Mutational analysis of a minibinder against a response regulator receiver protein

The target is a response regulator receiver protein from a Clostridiales bacterium.

Target sequence: MKCVLCISAPGRVADFLRSVFEQGIADRFIEASTPEQAWEALETGAFDYILVNSPFAGGDGCRLAVEAAERQPEASVLLFVREEWLEKAAPQVEEQGVFVITKPINKSGFFDALRLVAAARKRLFGLTDENLRLRARIEELRLIDRAKCTLISVLNISEKEAHRTIEKQAMDLRLTKKQVAEHILRTYDNE

Starting binder sequence: SSSSSSSSSEEEEEERIKKLLKKFHRALNIIVRQAYQGRNSGENSRFLFELLRELFRAFEEALAQ

The two are predicted to dock like this:
């Protein structure tokens, strides 16, 4: 199920975007024509695409697009600007994961851009989220292992006993095993 | 006794990932813009997907470091 949020004044661009996305891309196409509607949608729903048609509500839409991307990192955020604004808009939003599309919209080029955006965004999110979680877990396990080795050395106990000691302290102190391990290492890390 | 942050190494890694993401997003935007603005012949399409593939390969290698 693919959900699309279109943040735009009513008009030809919004109508075009709705027609494109309802042709098999979107299961739901939600339109927001005021900042209040846009923020309410961003707070209450999750979207695969967020479209920001500049100008919007008296501004260029750059800040809104960046904040949408920050709030919903799984979404593909596209900012539609007049060609004259590309040089000013792109540097404000590119590094934040917002894609800039110039108007008037070339339909054929837009479909090709969407295919690349969808493939890249999905893969990028999976890679960075999974990789970051794996690295954090590896570091946590290494800290716990070092704390076990420290306890074995200092207290002359078995690995199994050191493991249970960490588990017991975590439970008794209402801490994570990582926090207990860090405390042990700080306490005994005098070699 | 010491009360230094226990998440310092995680914060450094998170900042490294964020910096890599910024560079990746900028490069990706260039590729997507070329697809949007260019003629999408079989040759051009193949070239842009190869650039995308290389960009992901480089990004994956940087993440693994």
């Amino acid at each position: 199920m693919k959900c699309v949020l279109c943040i735009s004044a009513p008009g030809r661009v919004a109508d075009f975007l709705r027609s494109v996305f309802e042709q098999g891309i979107a299961d739901r196409f939600i339109e927001a024509s005021t900042p209040e509607q846009a923020w309410e949608a961003l707070e209450t729903g999750a979207f695969d695409y967020i479209l920001v048609n500049s100008p919007f509500a008296g501004g260029d839409g750059c800040r809104l697009a960046v904040e949408a991307a920050e709030r919903q990192p799984e979404a593909s955020v596209l900012l539609f600007v007049r060609e004259e604004w590309l040089e000013k808009a792109a540097p404000q939003v590119e590094e934040q994961g917002v894609f800039v599309i110039t108007k008037p919209i070339n339909k054929s080029g837009f479909f090709d851009a969407l295919r690349l955006v969808a493939a890249a965004r999905k893969r990028l999110f999976g890679l960075t989220d999974e990789n970051l979680r794996l690295r954090a877990r590896i570091e946590e396990l290494r800290l716990i292992d070092r704390a076990k080795c420290t306890l074995i050395s200092v207290l002359n106990i078995s690995e199994k006993e050191a493991h249970r000691t960490i588990e017991k302290q975590a439970m008794d102190l209402r801490l994570t095993k990582k926090q207990v391990a860090e405390h042990i290492l700080r306490t005994y890390d005098n070699e | 006794s010491s009360s230094s942050s226990s998440s310092s190494s995680e914060e450094e890694e998170e900042e490294r990932i964020k910096k890599l993401l910024k560079k990746f997003h900028r490069a990706l935007n260039i590729i997507v813009r070329q697809a949007y603005q260019g003629r999408n012949s079989g040759e051009n399409s193949r070239f842009l997907f190869e650039l995308l593939r290389e960009l992901f390969r480089a990004f994956e290698e940087a993440l693994a470091q």

All structures and changes in binding described here are computed predictions, not measurements.

In round 1, binding is evaluated for E13Q and I31V in the binder's first helix, which together are predicted to weaken it. Neutral Q13 loses the salt bridge to target R135, while V31, like I31, only grazes target L116. The binder shifts, gaining a salt bridge from its E14 to target R137 but losing second-helix contacts with target R115, L116 and A120. The starting sequence remains the working design.

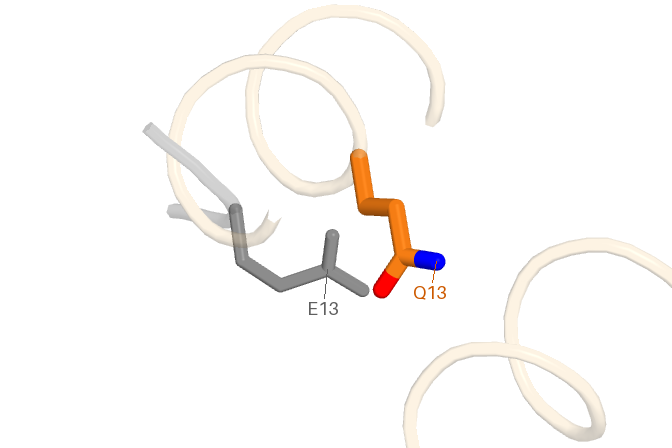
E13Q is shown with the old binder laid onto the new pose, the old side chain gray and the new one orange; target residues, blue in close-ups, are too distant to appear here. Here and below, any dashes link polar atoms that lie close in one sampled model; a bond that most other predictions lack is treated as absent in the text.

Following E13S and L63T in round 2, the complex shows impaired predicted binding. Both binder positions let go of target R135, which had a salt bridge with E13 and a hydrogen bond with the backbone of L63, at the end of the second helix. That helix again loses contacts with target R115, L116 and A120, suggesting that R135 helps hold the starting pose.

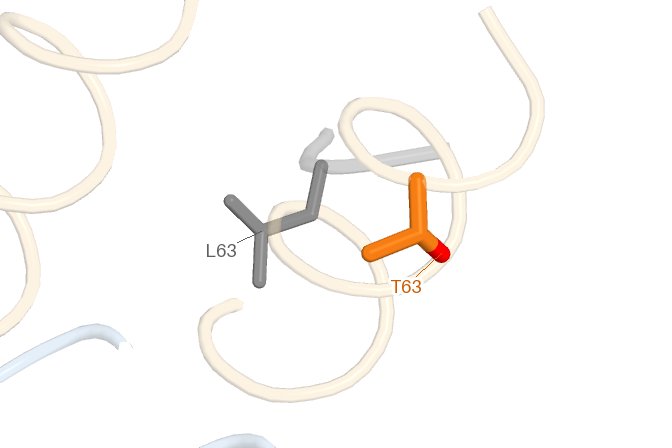
L63T is shown with the old binder laid onto the new pose and no target residue near enough to draw.

If H25E and L63E go ahead in round 3, the working design is expected to remain by far the better binder. Binder H25, in the first helix, rests against target E95 and G97; glutamate keeps only G97, plausibly because E95 repels it. Binder position 63 also loses target R135 and the pose shifts, so either mutation may contribute.

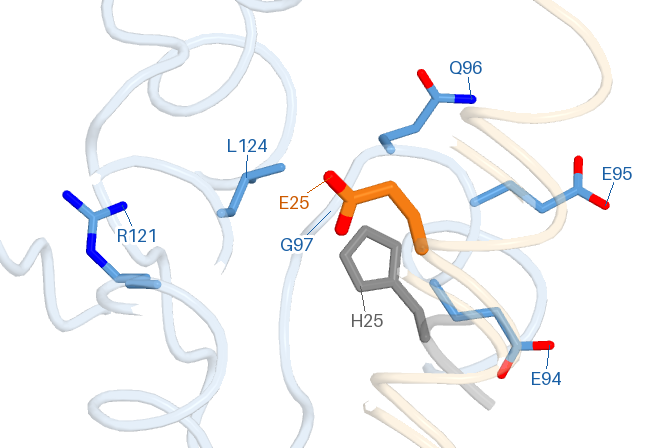
H25E is shown with target E94, E95, Q96, G97, R121 and L124.

Round 4 evaluates E13Q with H25L, a pair predicted to hurt binding. Binder L25 still lies against target E95 and G97, and binder Q13 touches target R135 without a salt bridge. The missing charge pair is a likely cost, although leucine may also suit this polar target loop less well than histidine.

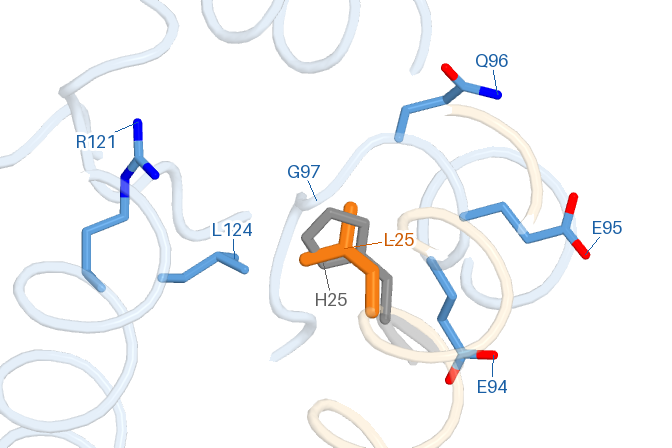
H25L is shown beside target E94 to G97, R121 and L124.

After Y36I and N40S in round 5, modelled binding is about unchanged. Binder Y36, late in the first helix, spans target I101, T102, N106, G109 and F110 and hydrogen bonds to the T102 and N106 backbones. Isoleucine gives up those bonds and contacts target I101, F110 and A113. In the binder's loop, S40 gains a hydrogen bond to target D112, which may compensate. Neither mutation is kept.

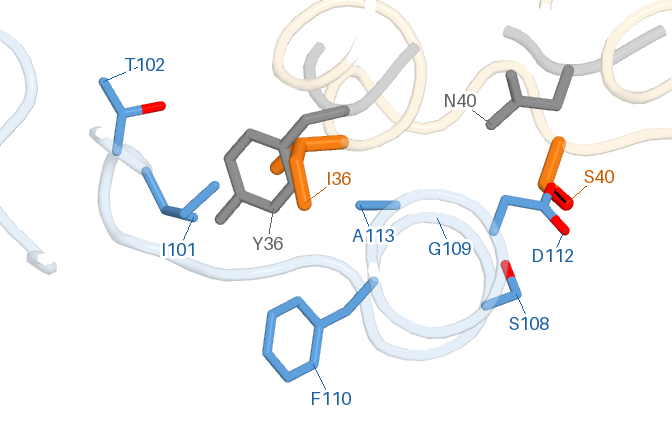
Y36I and N40S are shown with target I101, T102, S108, G109, F110, D112 and A113.

If I17K and F24L are made in round 6, the working design is predicted to be outperformed. Both first-helix positions engage the target less: K17 drops a marginal contact with target L132, and L24 only brushes target L124, where F24 had packed. The binder resettles, bringing its I31 onto target L116 and its F59 onto target L127, although target R123 loses its salt bridge with binder E60 and nears binder R53. The contacts do not clearly explain the gain; a smaller residue at 24 may let the helices seat better. Both mutations enter the working design.

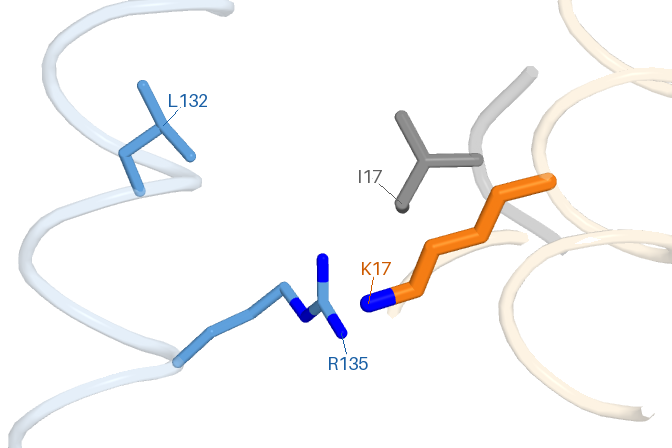
I17K is shown with target L132 and R135.

Binding is evaluated in round 7 for N29S and A35S, which are predicted to reduce it. Binder N29 hydrogen bonds to the target backbone at V98 and V100; the shorter serine keeps V100 and bonds to target E94, but loses V98. Binder S35 gains a bond to the backbone of target A113, while both it and binder I31 leave target L116. The new polar contacts apparently do not repay these losses.

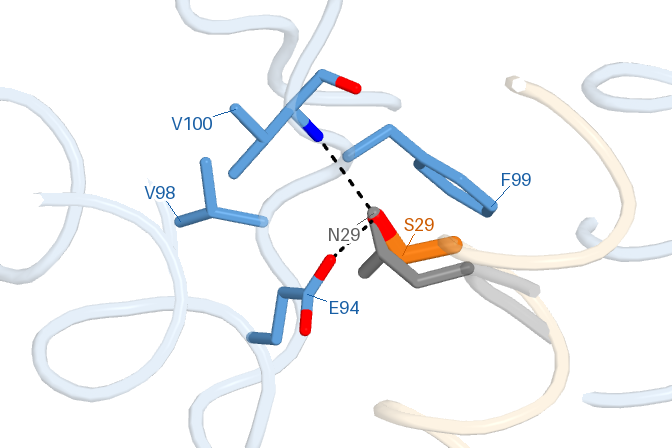
N29S is shown with target E94, V98, F99 and V100.

Following L28M and F56Y in round 8, the complex shows greatly impaired predicted binding. In the first helix, M28 keeps target F99 but loses A120. In the second, Y56 retains the ring's contacts with target A120, R123 and L124, adds L127 and hydrogen bonds to the A120 backbone. Burying a hydroxyl there, or losing the leucine's fit, may be costly, but the pair cannot be separated.

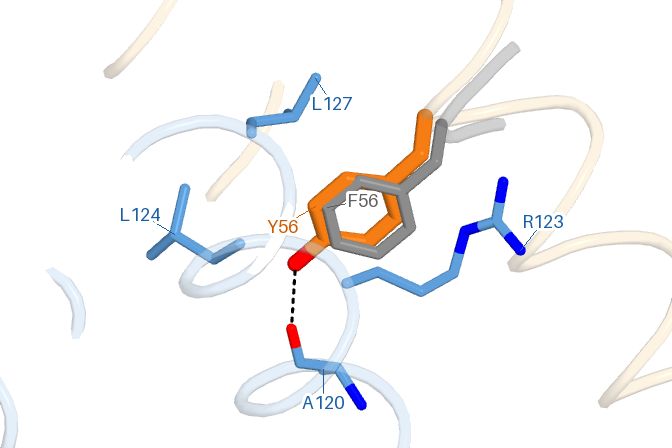
F56Y is shown with target A120, R123, L124 and L127.

If E14R and L48A go ahead in round 9, the working design is expected to be roughly matched. Arginine removes the salt bridge that binder E14 now makes with target R135, while A48, in the second helix, still reaches target L116 as leucine did. Neither the bridge nor the larger side chain appears essential, and the working design stays as it is.

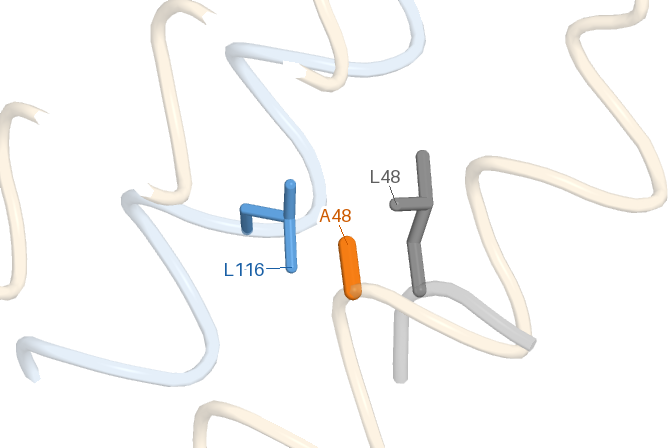
L48A is shown with target L116.

Round 10 evaluates I31V with R53Q, which is predicted neither to help nor to hurt binding. Binder Q53 replaces a like-charge approach to target R123 with a hydrogen bond, and binder E60 regains its salt bridge there. The shorter V31, however, largely withdraws from target L116, and binder L48 loses it too. These effects may cancel, and the pair is set aside.

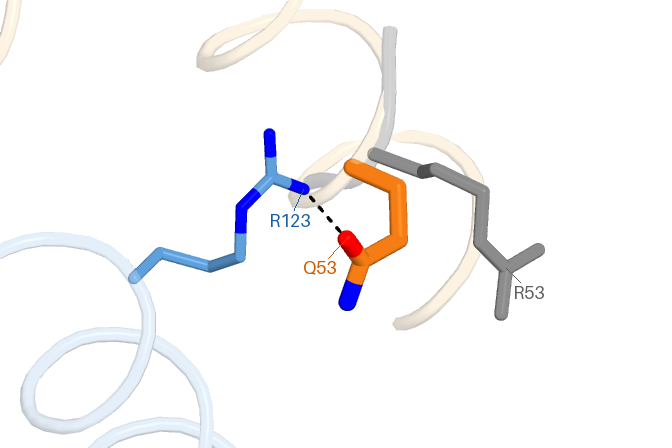
R53Q is shown with target R123.

After V32F and L48I in round 11, modelled binding is much weaker. Binder V32 sits among target F99, A113 and V117; phenylalanine reaches I101 and L116 as well. Binder I48 keeps its contact with target L116. Since position 48 appeared to tolerate alanine, the likelier cause is an aromatic ring crowding a site sized for valine.

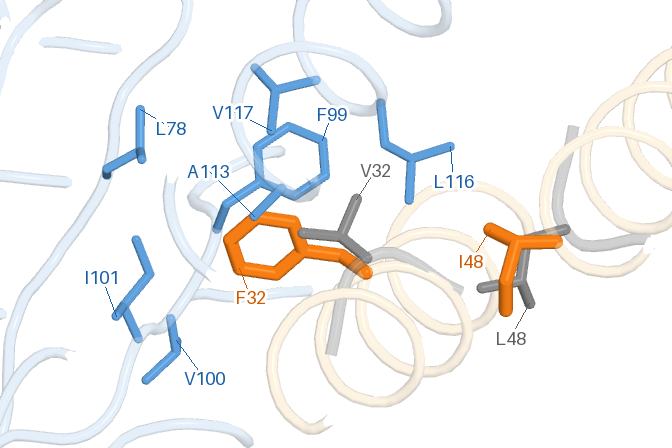
V32F and L48I are shown with target L78, F99, V100, I101, A113, L116 and V117.

If V32W and A35R are made in round 12, the working design is predicted to bind far better than the variant. The variant cannot be placed reliably, so its contacts are unknown. Binder V32 faces a hydrophobic target patch and binder A35 lies against target D112 and L116, so large side chains here probably keep the first helix from seating.

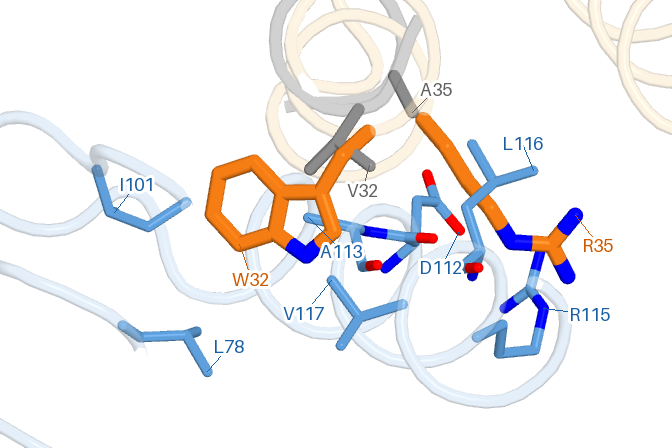
V32W and A35R are laid onto the earlier design's pose, with target L78, I101, D112, A113, R115, L116 and V117.

In round 13, binding is evaluated for K17R and Y36F, which are predicted to leave it about the same. Where lysine had no lasting contact, binder R17 just skims target D129 and L132. Lacking the hydroxyl, binder F36 loses the backbone bonds to target T102 and N106 and lies among target I101, F110, A113, L114 and V117. Hydrophobic contact may replace the polar bonds. Neither mutation is retained.

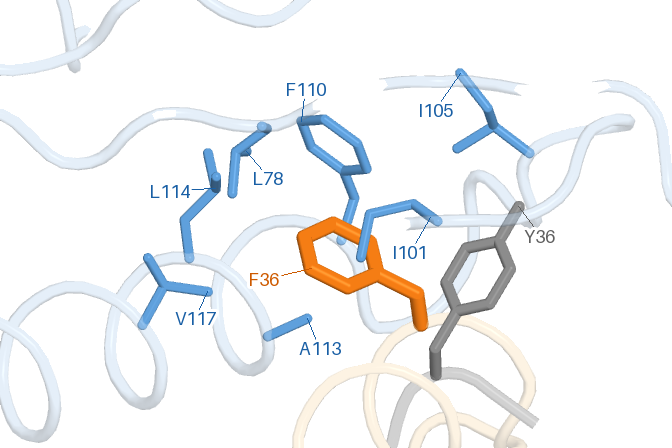
Y36F is shown with target L78, I101, I105, F110, A113, L114 and V117.

Following N40H and E60Q in round 14, the complex shows essentially unchanged predicted binding. Binder H40 turns faint loop contacts into packing against target S108 and G109 and a hydrogen bond to D112, while binder Q60 touches target L127 as glutamate did. A bond from a flexible loop may be worth little, and the pair is not adopted.

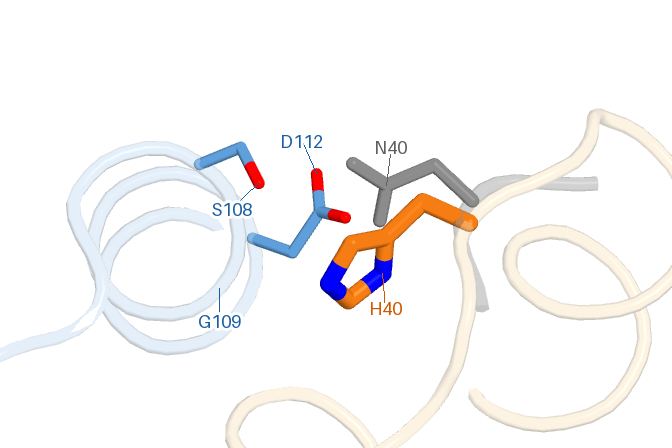
N40H is shown with target S108, G109 and D112.

If Y36Q and S45F go ahead in round 15, the working design is expected to be surpassed. Binder Q36 covers less of the target than tyrosine but keeps I101 and hydrogen bonds to both the backbone and side chain of T102. In the second helix, S45 scarcely reached target R115, whereas F45 lies across D112, R115 and L116. This added packing plausibly outweighs losses such as the salt bridge from binder R33 to target E94, though neither mutation is tested alone. Both are carried forward.

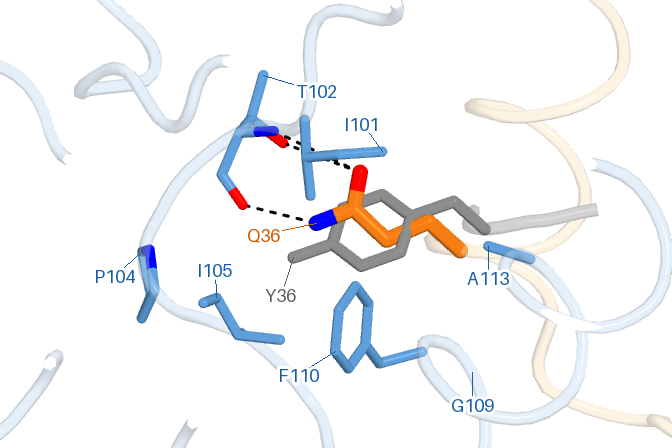
Y36Q is shown with target I101, T102, P104, I105, G109, F110 and A113.

The best design overall carries I17K, F24L, Y36Q and S45F. It has a confidently modelled interface and is predicted to bind better than the start.

Final binder sequence: SSSSSSSSSEEEEEERKKKLLKKLHRALNIIVRQAQQGRNSGENFRFLFELLRELFRAFEEALAQ

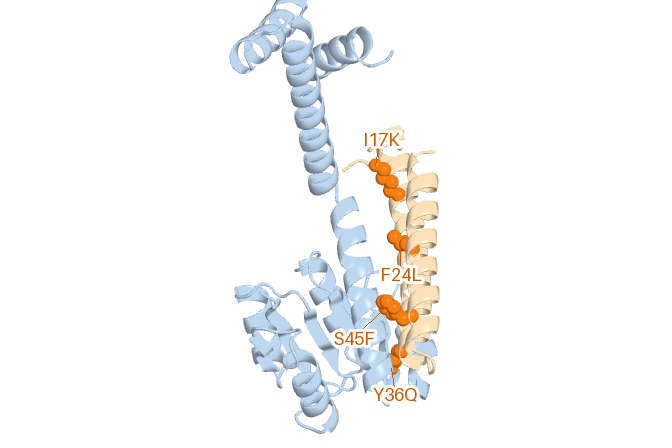
The final complex is shown with the target pale blue, the binder pale orange and the side chains that differ from the start as orange spheres.

The predictions favor a binder that covers the target's hydrophobic face, from F99 and A113 to L127, with L28 and V32 on the first helix and F45, F49, L52, F56 and F59 on the second. Positions 32 and 35 appear to need small nonpolar side chains, while leucine at 24 paired with lysine at 17, and phenylalanine at 45 paired with glutamine at 36, are favored. Along target E94 to T102, polar binder residues carry the interface: H25 packs, R26 forms a salt bridge, and N29, R33 and Q36 bond to the backbone, although position 36 also seems to accept hydrophobic residues.

Because all mutations were paired, single-site lessons remain inferences. The predictions disfavor bulk at binder position 32, an acid at 25 beside target E95, serines at 29 and 35 together, methionine at 28 with tyrosine at 56 and, in the starting pose, loss of the salt bridge from binder E13 to target R135.